Changes to a minibinder for Cu-Zn superoxide dismutase

The target is a Cu-Zn superoxide dismutase from Alphaproteobacteria.

Target sequence: MSRTIAIAAAALLAAPALAQDVPARAENATAAPGQPGFPERTATFMSVEGTPLGKATIAPLPHGVLFTLDLQGLPPESWLGFHIHETGECDTGTGFKSAGGHFSIAETEHGLMVEAGPHSGDMPNQYVGADGILRAQVFNTFVQLGGENASDLTGRALMLHSGPDDYVSQPAGDAGDRLACAVIE

Starting binder: MPKIANSKGYISDTNIRKYLREDFGFSPEEIKEIMYEFFKKVDPDKTSLEEAEKVMEELIEEFR

Computed backbone of the complex, before any changes:
Amino acid sequence: MSRTIAIAAAALLAAPALAQDVPARAENATAAPGQPGFPERTATFMSVEGTPLGKATIAPLPHGVLFTLDLQGLPPESWLGFHIHETGECDTGTGFKSAGGHFSIAETEHGLMVEAGPHSGDMPNQYVGADGILRAQVFNTFVQLGGENASDLTGRALMLHSGPDDYVSQPAGDAGDRLACAVIE
Amino acid sequence: MPKIANSKGYISDTNIRKYLREDFGFSPEEIKEIMYEFFKKVDPDKTSLEEAEKVMEELIEEFR
Repeated sequence: MSRTIAIAAAALLAAPALAQDVPARAENATAAPGQPGFPERTATFMSVEGTPLGKATIAPLPHGVLFTLDLQGLPPESWLGFHIHETGECDTGTGFKSAGGHFSIAETEHGLMVEAGPHSGDMPNQYVGADGILRAQVFNTFVQLGGENASDLTGRALMLHSGPDDYVSQPAGDAGDRLACAVIE
Repeated sequence: MPKIANSKGYISDTNIRKYLREDFGFSPEEIKEIMYEFFKKVDPDKTSLEEAEKVMEELIEEFR
């Protein structure tokens, strides 16, 4: 009773040919933000004068969104409030007020230090270096990109303010004027 | 309560657009223009709700 191993010859036929047909899902599972093939979006920041200041990339992750900021021409050696705003309307004629208030899934209070907050769009202040360049990554677990639900950032705006968010003042952390805006298409 | 605010008393774009469409029947194009003129006068981060309501009332009468 030896139904043996003349079957072992079949193992030699399987090896390299199977590796050629990797599913797209497997490739997406191994790609990282900023690498070719990663499904991310780009939003261009503009000043109130309409000058392009660089880009944010928005990477959809399993548990939120990763923003990668690469901006220039910002006030040097300053901390700037950084938020998602409700409406993707970066109108210079309104000083970006057309973007509305801070985006939130639930109607909460402002502020990372507030127990009845934060807004879903409230995020840490961003530092601008001595050369006027802002490079940062910010992870937000409240939101997503795509999916057509209340947490979907499509059609919202990213905003940098002229001063820091104090994390507690209502409704916007006393962060000063709206300095730069980008639509999330 | 105020039709242009959310439950926390913050100016709400969603509520404003709904108010203009449902209570006054403005077209999408009219709503866009009203919202633009509104935000030229109102800062959602600073303007009191009472002041914002007065601005909206004036704009509605202008566009009717």

All structures and binding effects described here are computed predictions, and none has been measured.

After Phe39→Tyr, in its second helix, the binder is predicted to gain affinity over the starting design. Either ring rests against target Thr94, Lys97 and Ser98, and the added hydroxyl finds no hydrogen-bond partner, so the contacts do not readily explain the gain. This candidate becomes the incumbent, the design against which changes are made and judged.

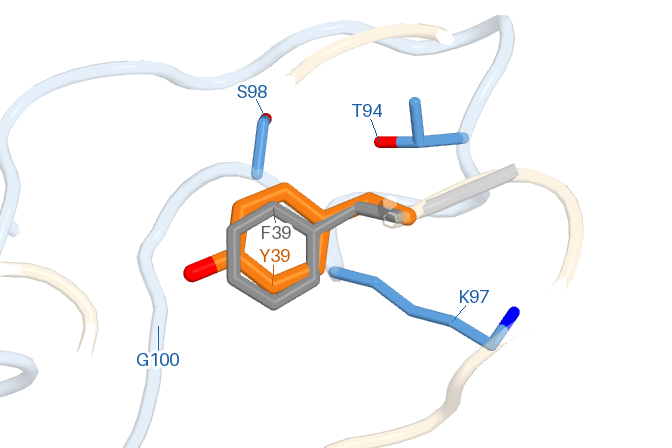
Phe39→Tyr beside target Thr94, Lys97, Ser98 and Gly100, with the old side chain gray, the new one orange and the target's residues blue. Throughout, dashed lines are the polar contacts of just the one model drawn; the text goes by what most predictions agree on, which may be fewer bonds.

For binding to the target, Tyr10→His/Asp13→Asn is predicted to be beneficial. In the binder's opening loop, His10 keeps the tyrosine's packing against target Glu109 and Pro171, but hydrogen-bonds to target His119 in place of Gln170. In the first helix, Asn13 retains the bonds to target Glu86 and Thr87 and adds one to the Ser98 backbone. A neutral amide plausibly suits this acidic neighborhood better than a carboxylate, though neither change is tested alone. Both are carried forward.

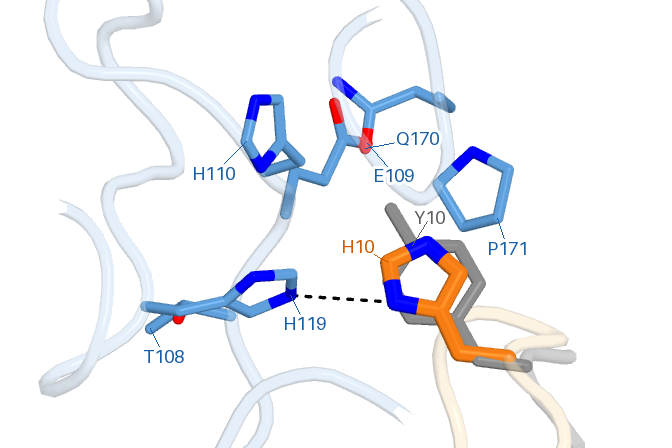
Tyr10→His among target Thr108, Glu109, His110, His119, Gln170 and Pro171.

Lys8→Leu/Ile11→Leu/Asp43→Phe is predicted to disfavor complex formation strongly. No reliable bound arrangement emerges, leaving only the old contacts as clues. Binder Lys8 lies along target Glu107, Thr108 and Glu109, Ile11 grazes the target, and Asp43, in the loop after the second helix, rests on target Lys97. The candidate removes charges that complement their neighbors, which may explain the loss. The incumbent stays.

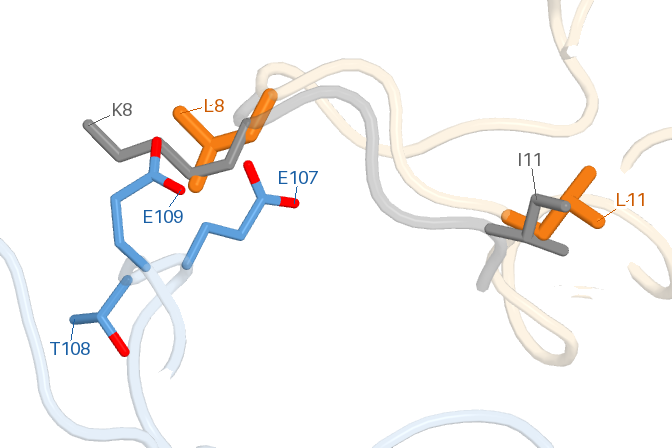
Lys8→Leu and Ile11→Leu, with target Glu107, Thr108 and Glu109.

In the mutant Tyr39→Gln/Val42→Leu/Asp45→Asn, predicted binding is greatly diminished, and again the binder cannot be placed with confidence. It gives up the ring at position 39 and the charge with which loop residue Asp45 forms a salt bridge to target Arg178. Either loss could matter, as could enlarging binder Val42, which only brushes target Lys97. The changes are dropped.

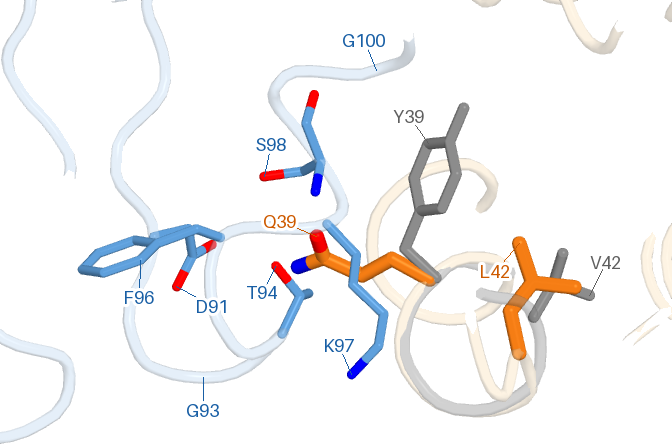
Tyr39→Gln and Val42→Leu laid onto the incumbent's pose, near target Thr94, Phe96, Lys97 and Ser98.

Against the incumbent, the Met35→Arg/Lys46→Arg/Glu57→Leu variant wins on predicted affinity. Met35, in the binder's second helix, has no steady partner, whereas Arg35 forms a salt bridge with target Glu89 and a hydrogen bond to the Ser98 backbone. In the following loop, Arg46 keeps the lysine's salt bridge to target Asp177, and its broader side chain also meets Gly176. Position 57, in the third helix, makes no lasting target contact before or after. All three changes enter the new incumbent.

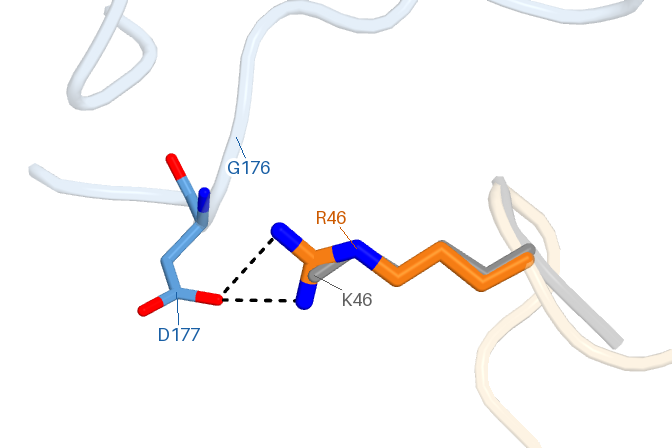
Lys46→Arg beside target Gly176 and Asp177.

The reversal Arg35→Met has little consequence: predicted binding holds. The links to target Glu89 and Ser98 vanish without evident cost, perhaps because polar contacts often do little more than repay the water they displace. The preceding gain therefore probably comes from binder Arg46, Leu57 or both. The incumbent keeps Arg35.

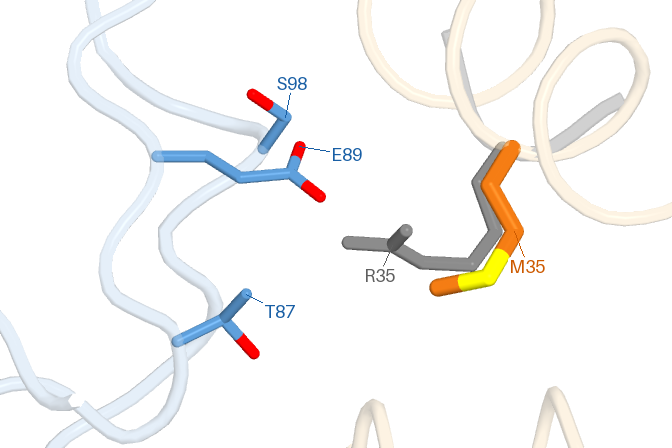
Arg35→Met near target Thr87, Glu89 and Ser98.

After Lys8→Gln/Tyr39→Trp/Asp45→Trp, the binder is expected to lose much affinity relative to the incumbent. Gln8 no longer lies against target Glu107, while Trp39 keeps the tyrosine's partners. Trp45 leaves target Ala172 and Arg178 to rest on Asp174. The broken salt bridge is a plausible cause, though the lost lysine and the bulkier ring at 39 may contribute. None is kept.

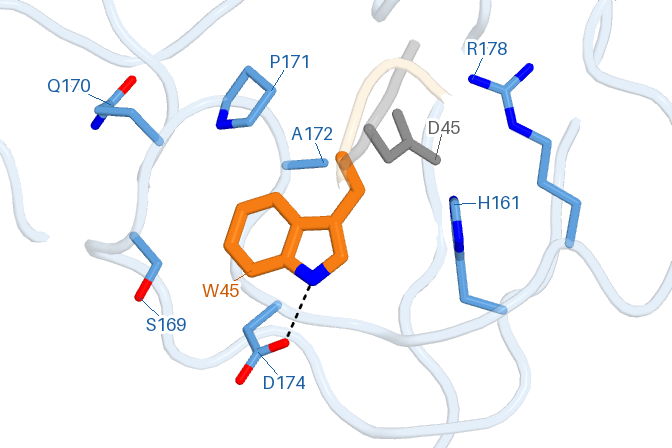
Asp45→Trp with target residues including Pro171, Ala172, Asp174 and Arg178.

For binding to the target, Arg35→Tyr/Asp45→Asn is predicted to be highly detrimental. Tyr35 still hydrogen-bonds to target Glu89, but Asn45 merely skims Ala172, Arg178 and their neighbors. The binder shifts, and its Asn6 and Ser7 let go of target Glu107. Since Arg35 appears dispensable and asparagine is close to aspartate in size, suspicion falls on the missing charge at 45, although the new tyrosine could also interfere. The incumbent stands.

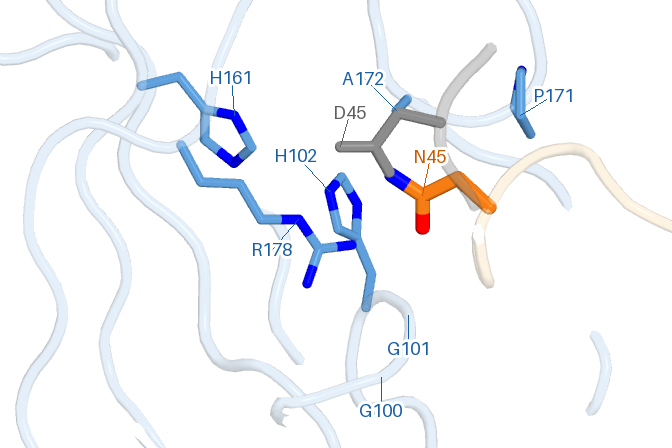
Asp45→Asn near target Gly100, Gly101, His102, His161, Pro171, Ala172 and Arg178.

Asn13→Thr/Arg17→Val/Asp43→Trp likely disfavors complex formation by a wide margin. Thr13 bonds to target Glu86 but misses Thr87 and Ser98. Val17, also in the first helix, loses the arginine's hydrogen bond to target Thr87, and binder Thr14 loses its backbone bond to Glu86. Trp43 spreads across target Lys97 and Asp177, yet the added contact apparently cannot offset the thinner polar network or the lost charge. The candidate is set aside.

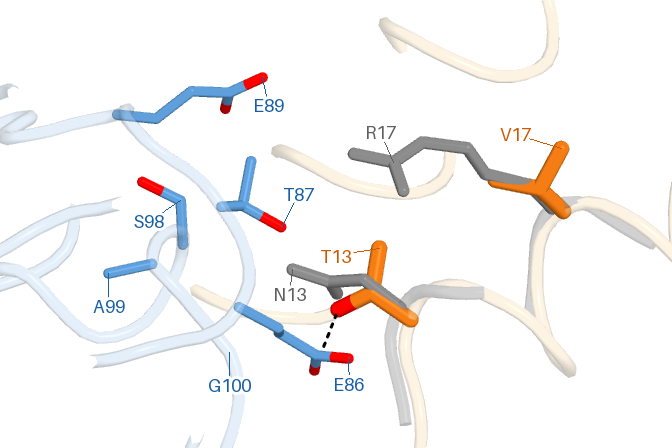
Asn13→Thr and Arg17→Val near target Glu86, Thr87, Glu89 and Ser98.

In the mutant Asn13→His/Val42→Trp/Pro44→Asp, modelled binding is much diminished. The binder's loop gains contacts: Trp42 packs against and backbone-bonds to target Lys97, while Asp44 leaves the proline's place on Lys97 for a salt bridge with Arg178. His13, however, misses target Thr87 and Ser98, and the bond from binder Thr14 to target Glu86 is again lost. The asparagine's hydrogen bonds, or the proline's stiffening of the loop, may be worth more than the additions. The incumbent remains.

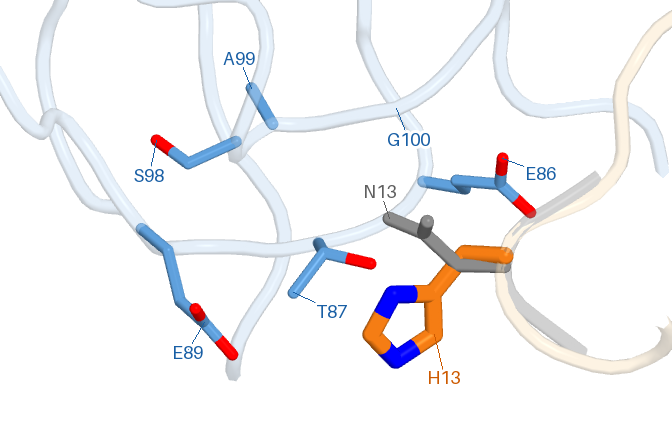
Asn13→His near target Glu86, Thr87, Glu89 and Ser98.

Against the incumbent, the Asn6→Asp/Tyr39→Phe variant ties on predicted affinity. Asp6, in the opening loop, still rests on target Glu107 despite their like charges, and Phe39 covers the same patch as tyrosine. Unless the changes offset each other, the hydroxyl at 39 matters less here than the first candidate suggested. Neither change is adopted.

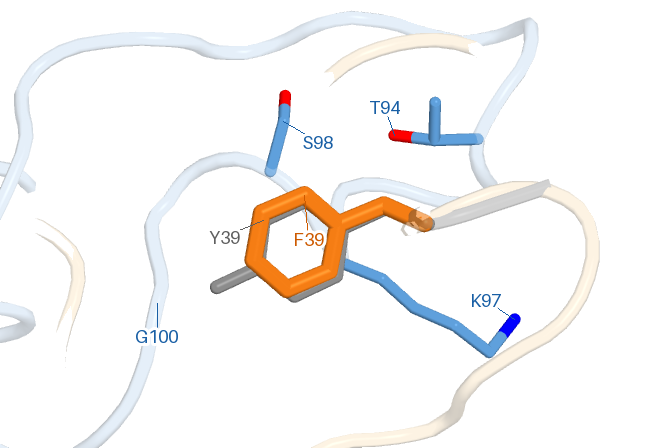
Tyr39→Phe beside target Thr94, Lys97, Ser98 and Gly100.

With Ser12→Ala/Arg17→Gln, predicted binding holds. Binder position 12, just before the first helix, has only glancing contact with target Glu86 in either form. Gln17 gives up the hydrogen bond to target Thr87, so that bond seems expendable, and the earlier loss involving Val17 more likely traces to position 13 or 43. The incumbent is unchanged.

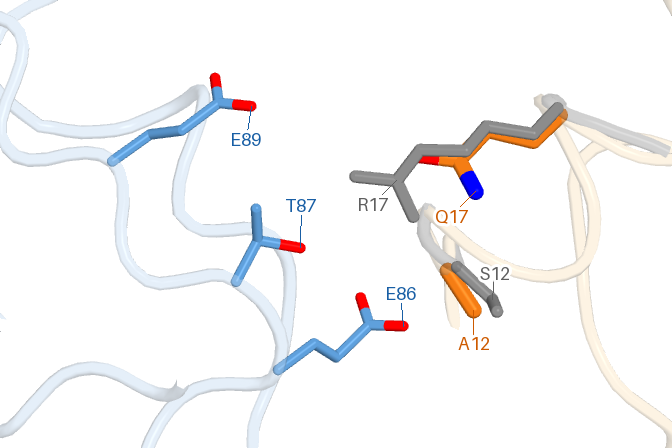
Arg17→Gln and Ser12→Ala near target Glu86, Thr87 and Glu89.

After Ile11→Arg, the binder is predicted to lose affinity relative to the incumbent. Both side chains only graze target Glu86 and Gly101, and Arg11 forms no salt bridge. Binder Arg17 gains one with target Glu89, but binder Thr14 loses its backbone bond to Glu86. The effect seems indirect, with the isoleucine perhaps helping to position the start of the first helix. Ile11 is retained.

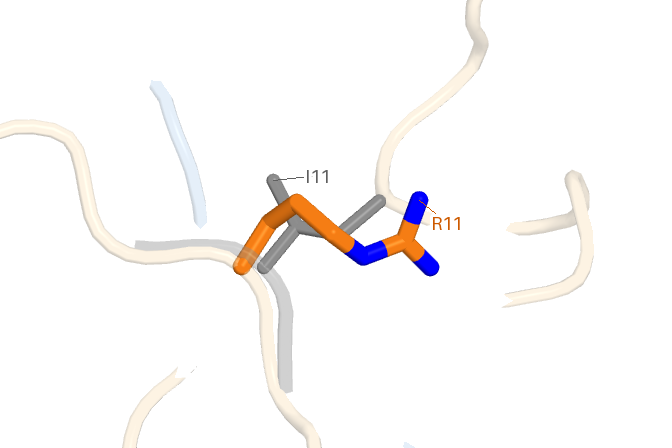
Ile11→Arg, with no target residue close enough to be drawn.

For binding to the target, Asp43→Glu/Asp45→Ile is predicted to be severely detrimental. The binder is modelled in a different position, with Glu43 against target Trp79 and Ile45 against Met113 and Tyr167, in place of the contacts with Lys97, Ala172 and Arg178. Isoleucine cannot pair with an arginine's charge, which may be why the original arrangement is abandoned. Both changes are discarded.

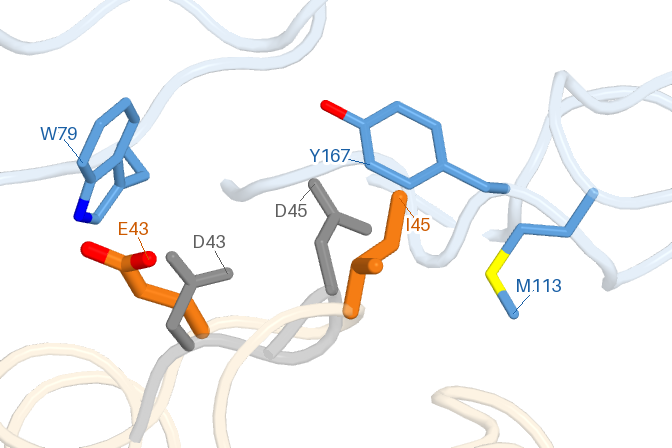
Asp45→Ile and Asp43→Glu near target Trp79, Met113 and Tyr167, with the old binder laid onto the new pose.

Ser12→Asn/Lys40→Glu/Asp43→Arg is expected to disfavor complex formation sharply. No dependable complex is obtained. Binder Ser12 and Lys40 are peripheral in the incumbent, the latter brushing target Gly93 and Thr94 from the second helix. Arg43 would put a positive charge beside target Lys97, a possible source of repulsion, though its effect cannot be separated from the others. The incumbent is retained.

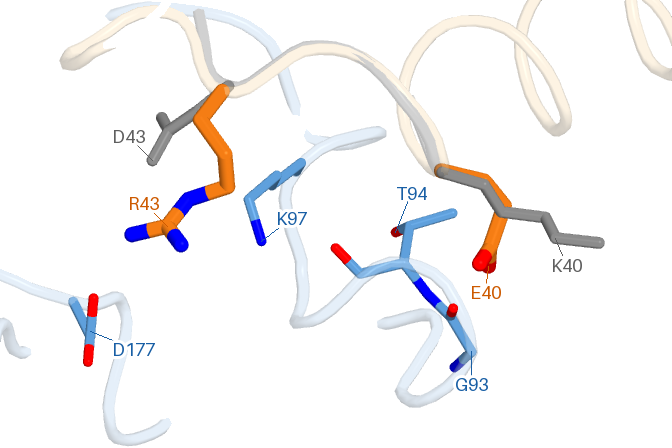
Lys40→Glu and Asp43→Arg laid onto the incumbent's pose, near target Gly93, Thr94, Lys97 and Asp177.

The best design overall carries Tyr10→His/Asp13→Asn/Met35→Arg/Phe39→Tyr/Lys46→Arg/Glu57→Leu. It is predicted to bind far better than the starting binder, through a confidently modelled interface.

Its sequence: MPKIANSKGHISNTNIRKYLREDFGFSPEEIKEIRYEFYKKVDPDRTSLEEAEKVMLELIEEFR

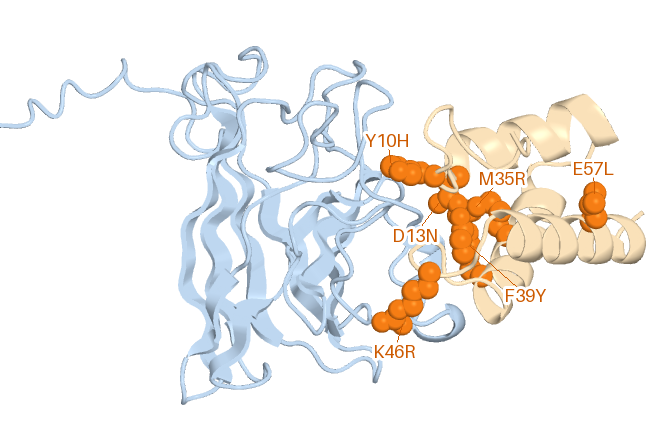
The whole final complex, with the target pale blue, the binder pale orange and the side chains that differ from the start as orange spheres.

The predictions favor a largely polar binder whose charges match the target's. In the loop after the second helix, they favor Asp43 beside target Lys97, Asp45 paired with Arg178, and Arg46 paired with Asp177. Every candidate that replaces either aspartate fares far worse, although always alongside other changes. Binder position 39 suits tyrosine or phenylalanine against target Thr94, Lys97 and Ser98.

Nearer the binder's amino terminus, the predictions favor Ser7 and Lys8 along target Glu107, His10 by His119, Gln170 and Pro171, and Asn13 linking Glu86, Thr87 and Ser98, supported by the backbone of binder Thr14. Binder positions 6, 12, 17 and 35 tolerate some substitution. The changes to avoid are arginine in place of Ile11, hydrophobic replacements for Asp43 or Asp45, and combinations that disturb the hydrogen bonds around Asn13, even when they add contacts elsewhere.